The starting design is an 84-residue helical minibinder that lies against an anti-sigma factor antagonist from Streptomyces.

Target sequence: MIQPRPLTVDHTSDRRGTLLTLCGELDYEATGCVQEALRHVRLSAGERLVLDLSAVTFCDSNGVTLLVGAHRTARAQDADLAVTGLLPPVAKVLRITGLDTVLAVYGTPEEAFADVP

Starting binder sequence: SKEEIIAELKRLKKKIEENDYTPEEYKEVKVDIIEFFIELAQTSGDELFEGIFAIFREKFANYNLTKESLLDVLSEIIDFFENN

The binder's second helix supplies most of the interface. Its Val31, Ile34 and Ile38 meet a largely nonpolar target surface that includes Val64, Val68, Leu99 and Val102, while its Asp32 and Glu35 pair with target Arg72. From the third helix, binder Phe53 and Arg57 reach target Ile96.

All structures and binding effects described here are computed predictions, not measurements. Each round alters the running best, initially the starting design, and its substitutions are carried forward only if predicted binding improves.

## Round 1: I34Y and L65N

Problem: Binder Ile34 rests against target Thr97 and Leu99, while binder Leu65, in a loop, has no steady target contact. Before I order I34Y with L65N, is the pair expected to hurt binding?

Solution: Yes, predicted binding suffers greatly. The binder can no longer be placed reliably on the target. Tyrosine may be too bulky for this spot, but its effect cannot be separated from that of L65N.

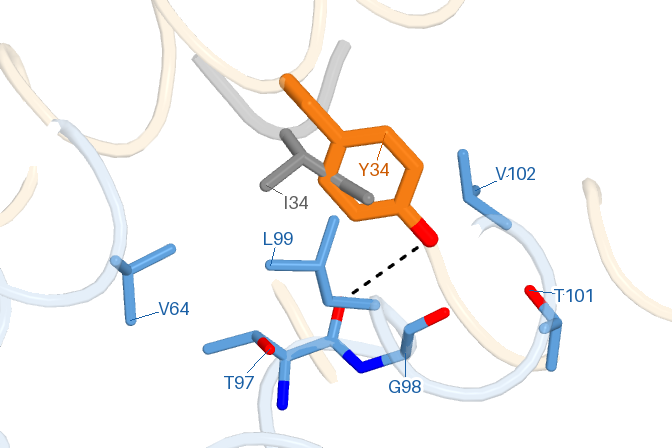
I34Y with target Val64, Thr97, Leu99 and Val102; the old side chain is gray, the new one orange and the target's residues blue. Here and below, any dashes link polar atoms that lie close in one sampled model; the discussion ignores those that don't recur across predictions.

## Round 2: E24A

Problem: Binder Glu24, on the second helix, only grazes target Arg75. Does E24A help or hurt predicted binding?

Solution: Neither. Alanine makes no lasting target contact, which suggests that the glutamate's charge contributes little at this edge.

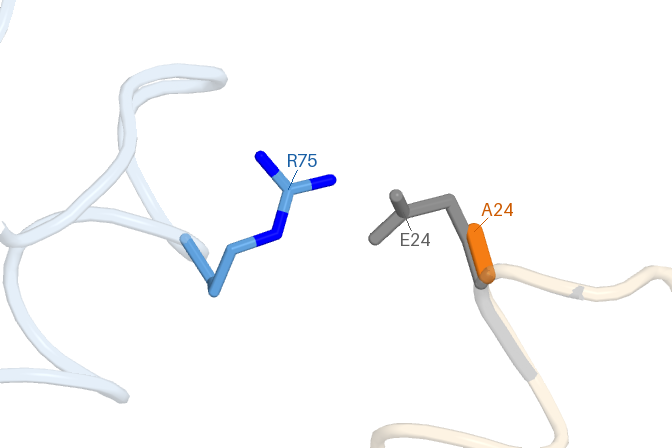
E24A beside target Arg75.

## Round 3: Q42I

Problem: Binder Gln42, on the second helix, hydrogen-bonds to target Asn62 and Thr65. Is the Q42I variant predicted to bind more tightly than the running best?

Solution: No, predicted binding is essentially unchanged. Isoleucine lies against target Ser61 and Asn62, and in this design that packing may offset the lost hydrogen bonds.

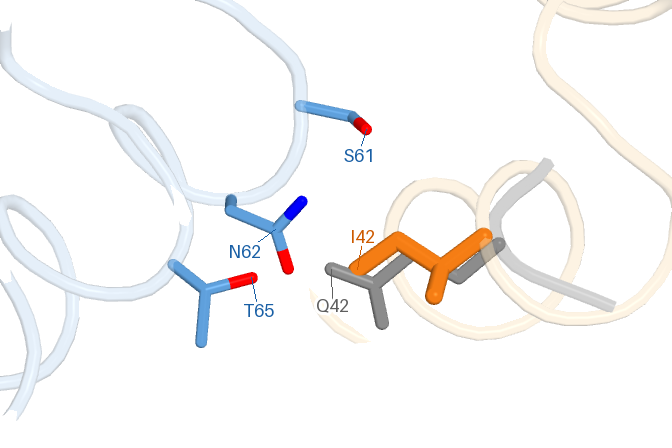
Q42I with target Ser61, Asn62 and Thr65.

## Round 4: E35Q

Problem: Binder Glu35 forms a salt bridge with target Arg72. Before E35Q goes on the order sheet, should I expect it to hurt binding?

Solution: No, it is essentially neutral in the prediction. Glutamine only brushes target Thr65, Val68 and Arg72. The charge seems dispensable here, perhaps because binder Asp32 also pairs with that arginine.

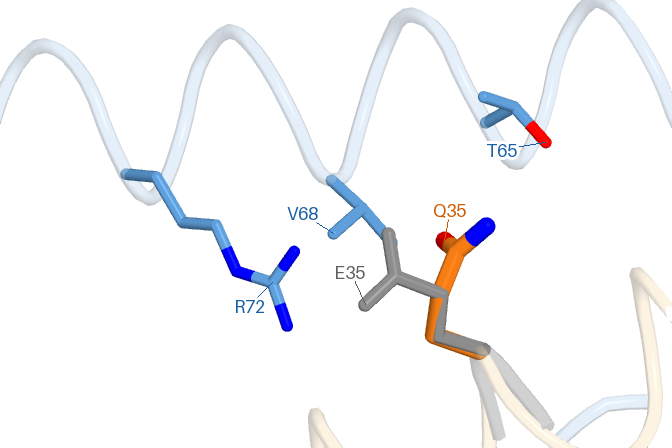
E35Q with target Thr65, Val68 and Arg72.

## Round 5: F53H

Problem: Binder Phe53 sits against target Ile96 and Thr97. Is F53H predicted to help or hurt?

Solution: Neither. Histidine keeps only the Ile96 contact, and binder Gln42 loses its hydrogen bond to target Thr65. A smaller, more polar ring apparently covers enough of this patch.

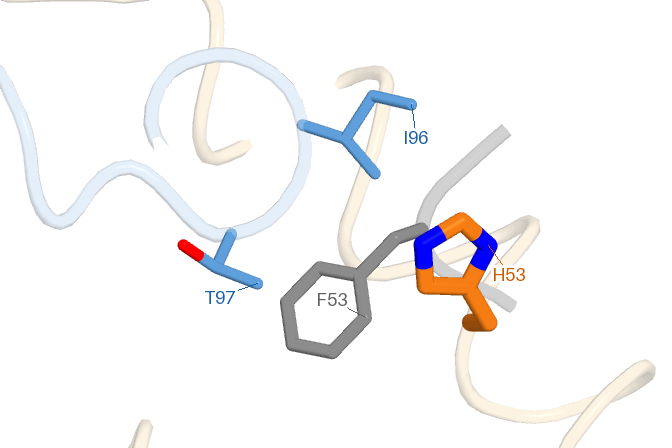
F53H beside target Ile96 and Thr97.

## Round 6: K27V and E35Y

Problem: On the binder's second helix, Lys27 touches target Val102 and Glu35 pairs with target Arg72. Does K27V with E35Y tighten modelled binding?

Solution: No; modelled binding is weaker. Valine has no steady target contact, and tyrosine trades the salt bridge for contact with target Val68. Binder Glu24, Gln42 and Arg57 gain contacts with target Arg75, Ser61 and Arg95, respectively. Since E35Q is tolerated, tyrosine's bulk or the missing lysine seems a likelier cause than the lost negative charge.

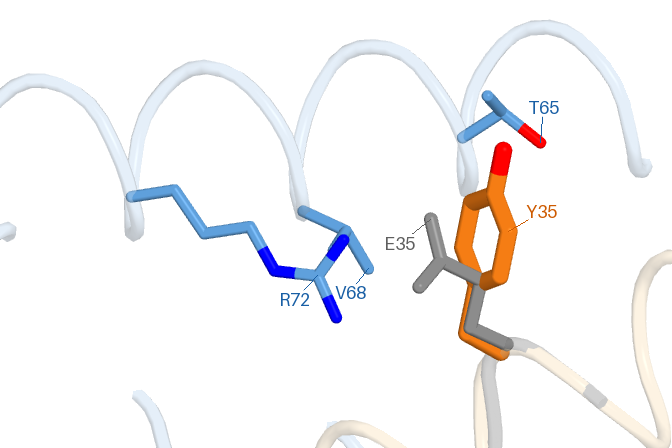
E35Y with target Thr65, Val68 and Arg72.

## Round 7: I38H

Problem: Binder Ile38 nestles against target Ser61 and Val64. If I order I38H, is binding expected to suffer?

Solution: Yes, predicted binding suffers badly, and no dependable arrangement of the complex emerges. A polar ring probably fits poorly where a branched hydrocarbon meets the target's valine.

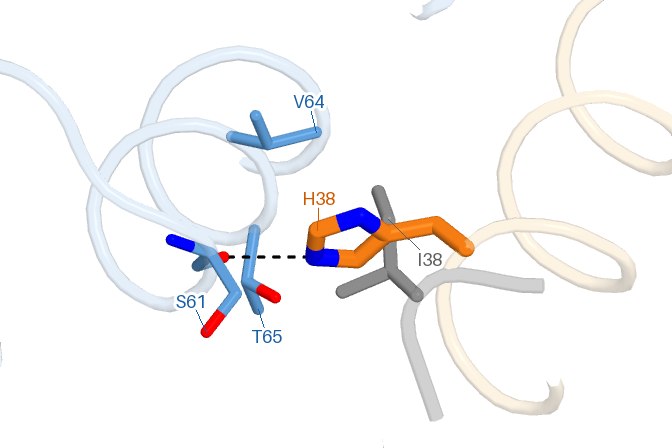
I38H with target Ser61, Val64 and Thr65.

## Round 8: F36L

Problem: Binder Phe36 is on the second helix but makes no sustained target contact. Does F36L help or hurt in the prediction?

Solution: It helps greatly, and F36L enters the running best. Leucine also stays off the target, but binder Gln42 gains packing and a hydrogen bond with target Ser61. Binder Glu47 also approaches target Asp60, normally an unfavorable meeting of like charges. The gain is presumably indirect, perhaps from a change in how the binder's helices settle together.

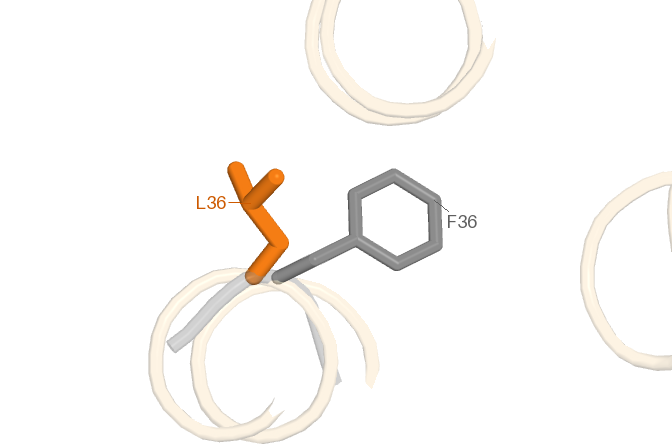
F36L, with no target residue near enough to draw.

## Round 9: V31I

Problem: Binder Val31 now contacts target His71 and Val102. Is the V31I variant expected to bind more tightly than the running best?

Solution: No, computed binding is about the same. The larger isoleucine also reaches target Val68. Binder Leu65 gains contact with target Val102, while binder Arg57 leaves target Ile96. The site seems to accept either branched nonpolar side chain.

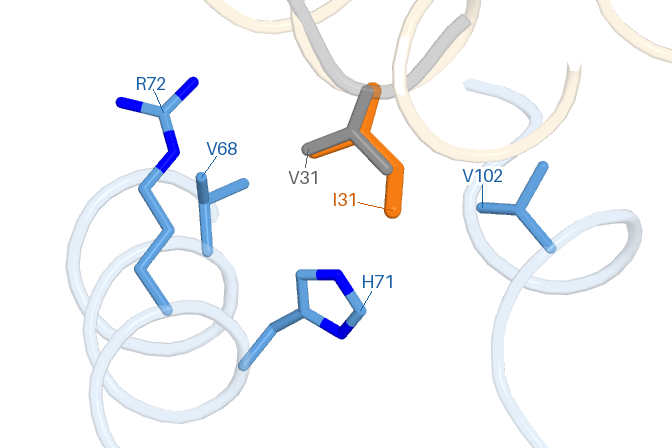
V31I among target Val68, His71, Arg72 and Val102.

## Round 10: K30Y

Problem: Binder Lys30, on the second helix, hydrogen-bonds to target Thr101 and leans on Val102. Before I order K30Y, is it predicted to hurt binding?

Solution: Yes, predicted binding suffers. Tyrosine hydrogen-bonds to the backbone of target Thr97 and touches Gly98 and Val102. The binder shifts, and its Gln42 and Glu47 lose contacts with target Ser61. Accommodating the ring may cost the fit elsewhere.

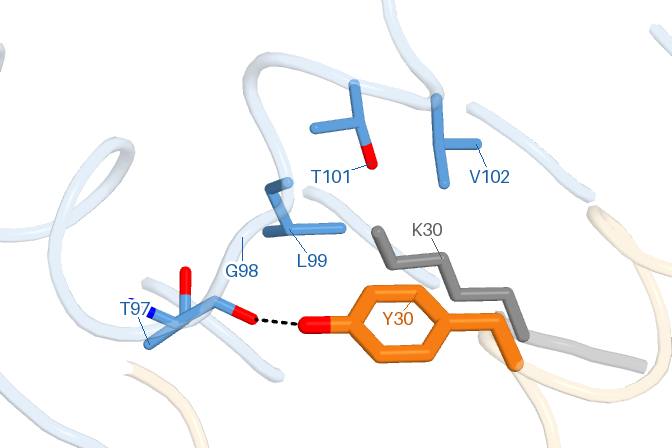
K30Y with target Thr97, Gly98, Thr101 and Val102.

## Round 11: K30R

Problem: K30R keeps the positive charge where binder Lys30 meets target Thr101 and Val102. Does it help or hurt modelled binding?

Solution: It hurts. Arginine keeps both the hydrogen bond and the packing, so the contacts do not explain the result.

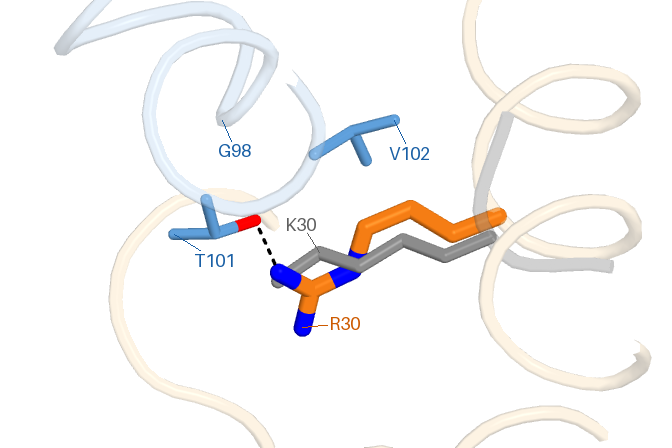
K30R with target Gly98, Thr101 and Val102.

## Round 12: F60M and E76S

Problem: Phe60, on the binder's third helix, touches target Thr97; Glu76, on its fourth, has no stable target contact. Is the variant with F60M and E76S predicted to bind more tightly?

Solution: Yes, predicted binding is tighter, and both substitutions join the running best. Methionine keeps the Thr97 contact, serine stays off the target, and binder Tyr63 gains a hydrogen bond to target Asp100. Flexible methionine may let the neighboring loop settle, though neither substitution is tested alone.

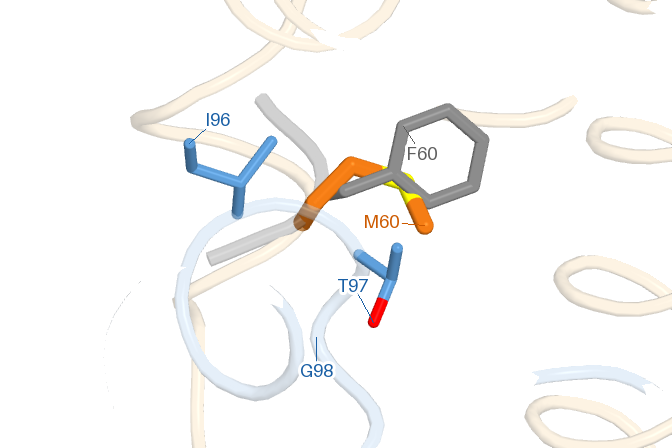
F60M with target Ile96, Thr97 and Gly98.

## Round 13: E28S and K30R

Problem: Binder Glu28, on the second helix, touches and hydrogen-bonds to target His71 and forms a salt bridge with Arg75. Binder Lys30 meets target Thr101 and Val102. Before ordering E28S with K30R, should I expect weaker binding?

Solution: Yes, predicted binding suffers severely, and the binder's placement becomes uncertain. K30R alone does less harm in the earlier design, so serine, short and uncharged, probably adds to the damage by giving up the glutamate's contacts.

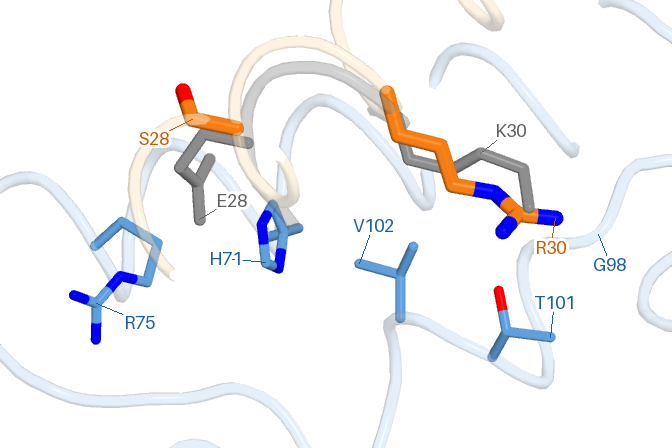
E28S and K30R with target His71, Arg75, Thr101 and Val102.

## Round 14: A54M

Problem: Binder Ala54, on the third helix, makes only glancing contact with target Ile96. Is A54M expected to help or hurt?

Solution: It helps predicted binding and joins the running best. Methionine still only skims Ile96, and binder Gln42 loses its packing against target Ser61. These contacts leave the gain unexplained.

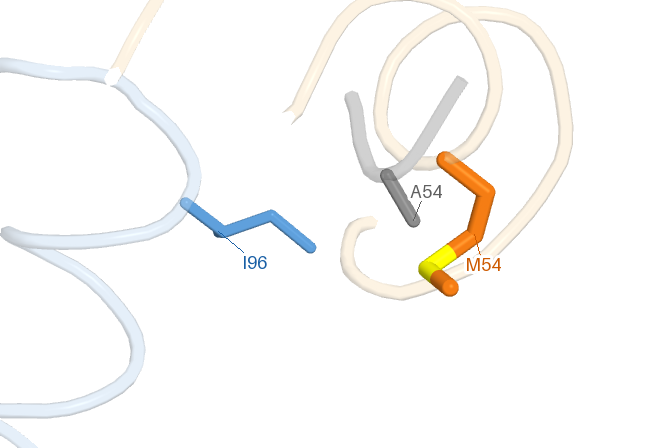
A54M beside target Ile96.

## Round 15: Q42I

Problem: Binder Gln42 now hydrogen-bonds to target Asn62. In this running best, does Q42I tighten computed binding?

Solution: No; computed binding is weaker. Isoleucine scarcely reaches target Ser61, and binder Tyr63 loses its hydrogen bond to target Asp100. Unlike in round 3, there seems to be too little packing to repay the lost polar contact. A substitution's effect can depend on the design around it.

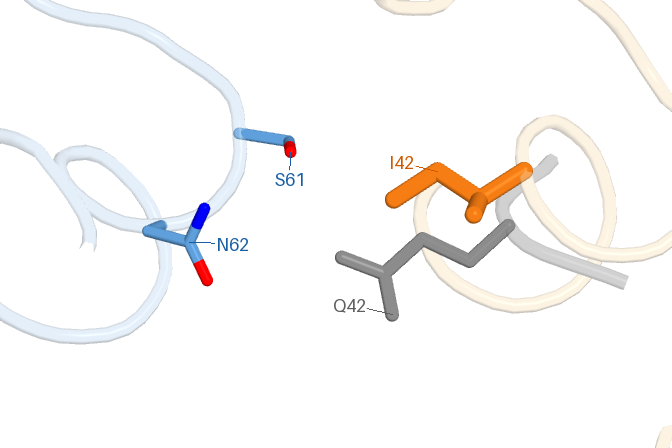
Q42I with target Ser61 and Asn62.

## Round 16: D32E

Problem: Binder Asp32 forms a salt bridge with target Arg72. Before I put D32E on the order sheet, is it predicted to hurt?

Solution: Yes, modelled binding suffers. Glutamate hardly contacts Arg72, and Leu48, in a binder loop, loses target Asp60, Ser61 and Val93, although binder Gln42 and Phe49 gain contacts. The extra methylene probably puts the charge out of position.

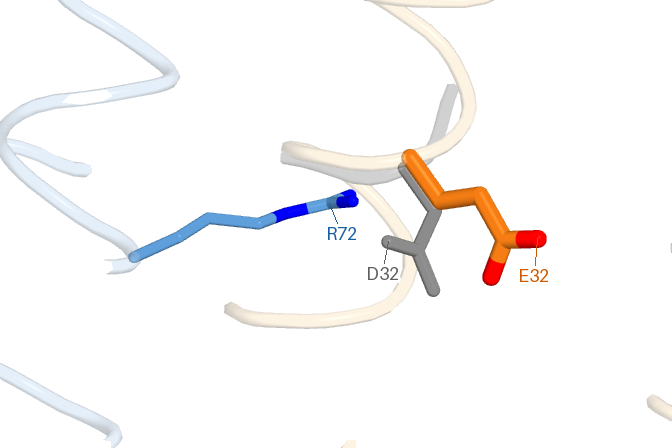
D32E beside target Arg72.

## Round 17: E28D

Problem: Binder Glu28 lies against target His71 and hydrogen-bonds to it. Does E28D help or hurt predicted binding?

Solution: It hurts. Aspartate keeps the hydrogen bond and gains a salt bridge with target Arg75, but loses the packing against His71. Among other changes, binder Lys27 leaves target Val102, and binder Gln42 loses its bond to target Asn62. The shorter side chain may draw the helix into a poorer fit.

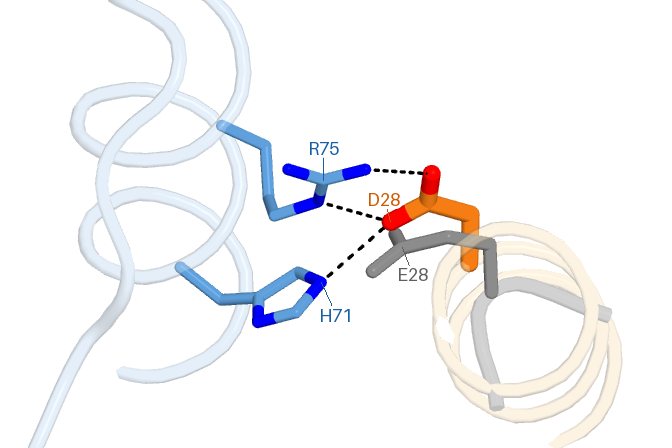
E28D with target His71 and Arg75.

## Round 18: D32E and Q42I

Problem: Binder Asp32 pairs with target Arg72, and binder Gln42 bonds to target Asn62. Are D32E and Q42I together expected to give tighter binding than the running best?

Solution: No; predicted binding is far weaker. Glutamate only grazes Arg72, and isoleucine rests on target Ser61. Binder Leu48 loses target Asp60 and Val93, and binder Phe49 loses target Lys92. Each substitution hurts this design alone, and their costs appear to accumulate.

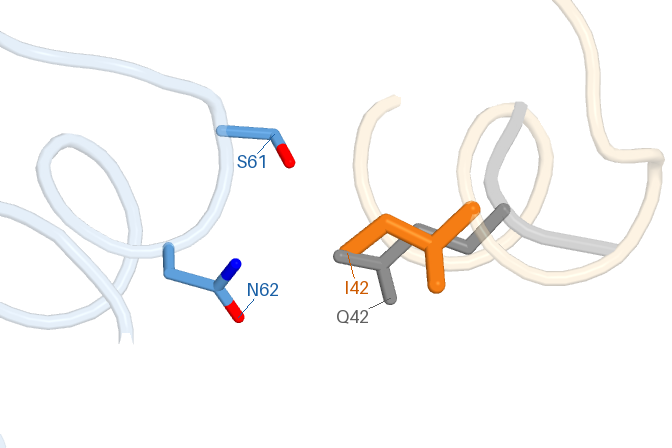
Q42I beside target Ser61 and Asn62.

## Round 19: E35D

Problem: Binder Glu35 holds a salt bridge with target Arg72. If I order E35D, should I expect it to hurt binding?

Solution: Yes, predicted binding suffers greatly. Aspartate keeps the salt bridge and presses against Arg72, but binder Leu48 loses target Asp60, Ser61 and Val93. Given the neutral E35Q in the starting design, length may matter more than charge here.

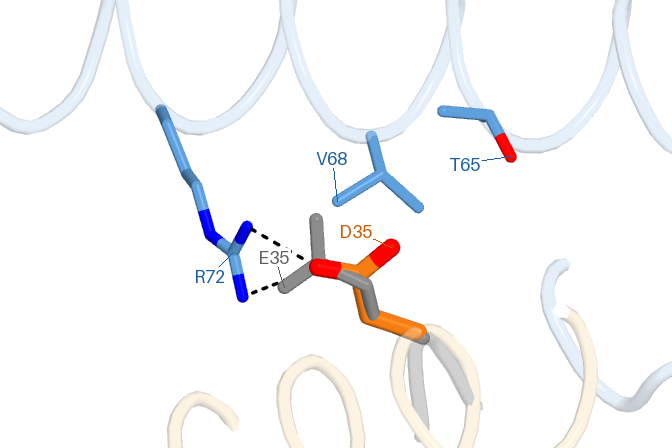
E35D with target Thr65, Val68 and Arg72.

## The final design and what the target wants

The best design carries F36L, A54M, F60M and E76S. It is predicted to bind far better than the start, with a confidently modelled interface.

Final binder sequence: SKEEIIAELKRLKKKIEENDYTPEEYKEVKVDIIELFIELAQTSGDELFEGIFMIFREKMANYNLTKESLLDVLSSIIDFFENN

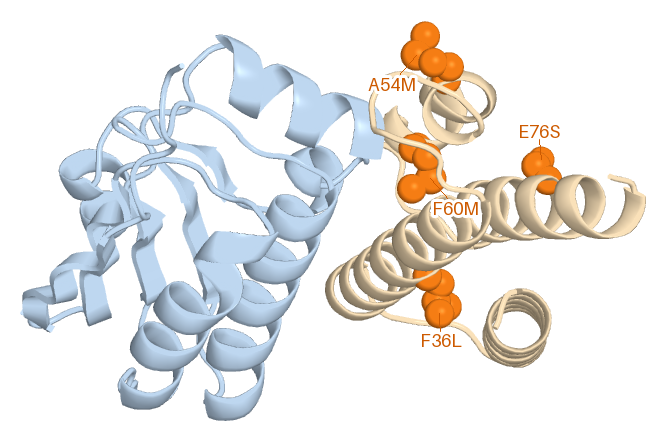
The whole final complex, with the target pale blue, the binder pale orange and the side chains that differ from the start as orange spheres.

The predictions favor a binder helix with branched nonpolar side chains along its contact face: valine or isoleucine at 31, and isoleucine at 34 and 38. Around them, they favor polar residues of particular lengths: binder Glu28 for target His71, Lys30 for target Thr101, Asp32 and Glu35 for target Arg72, and Gln42 for target Asn62. Glutamine also serves at 35 in the starting design.

Beyond that helix, binder Leu48, Phe49, Phe53 and Met60 cover the target around Val93, Ile96 and Thr97, with histidine tolerated at 53 in the starting design, and binder Tyr63 bonds to target Asp100. The predictions also favor binder Leu36 and Met54, despite their little or no direct target contact.

They disfavor histidine at binder position 38, tyrosine or arginine at 30, the pairs I34Y with L65N and K27V with E35Y, and isoleucine at 42 in the final design. They also disfavor exchanging aspartate and glutamate at 28, 32 or 35, where keeping the charge is not enough to preserve predicted binding.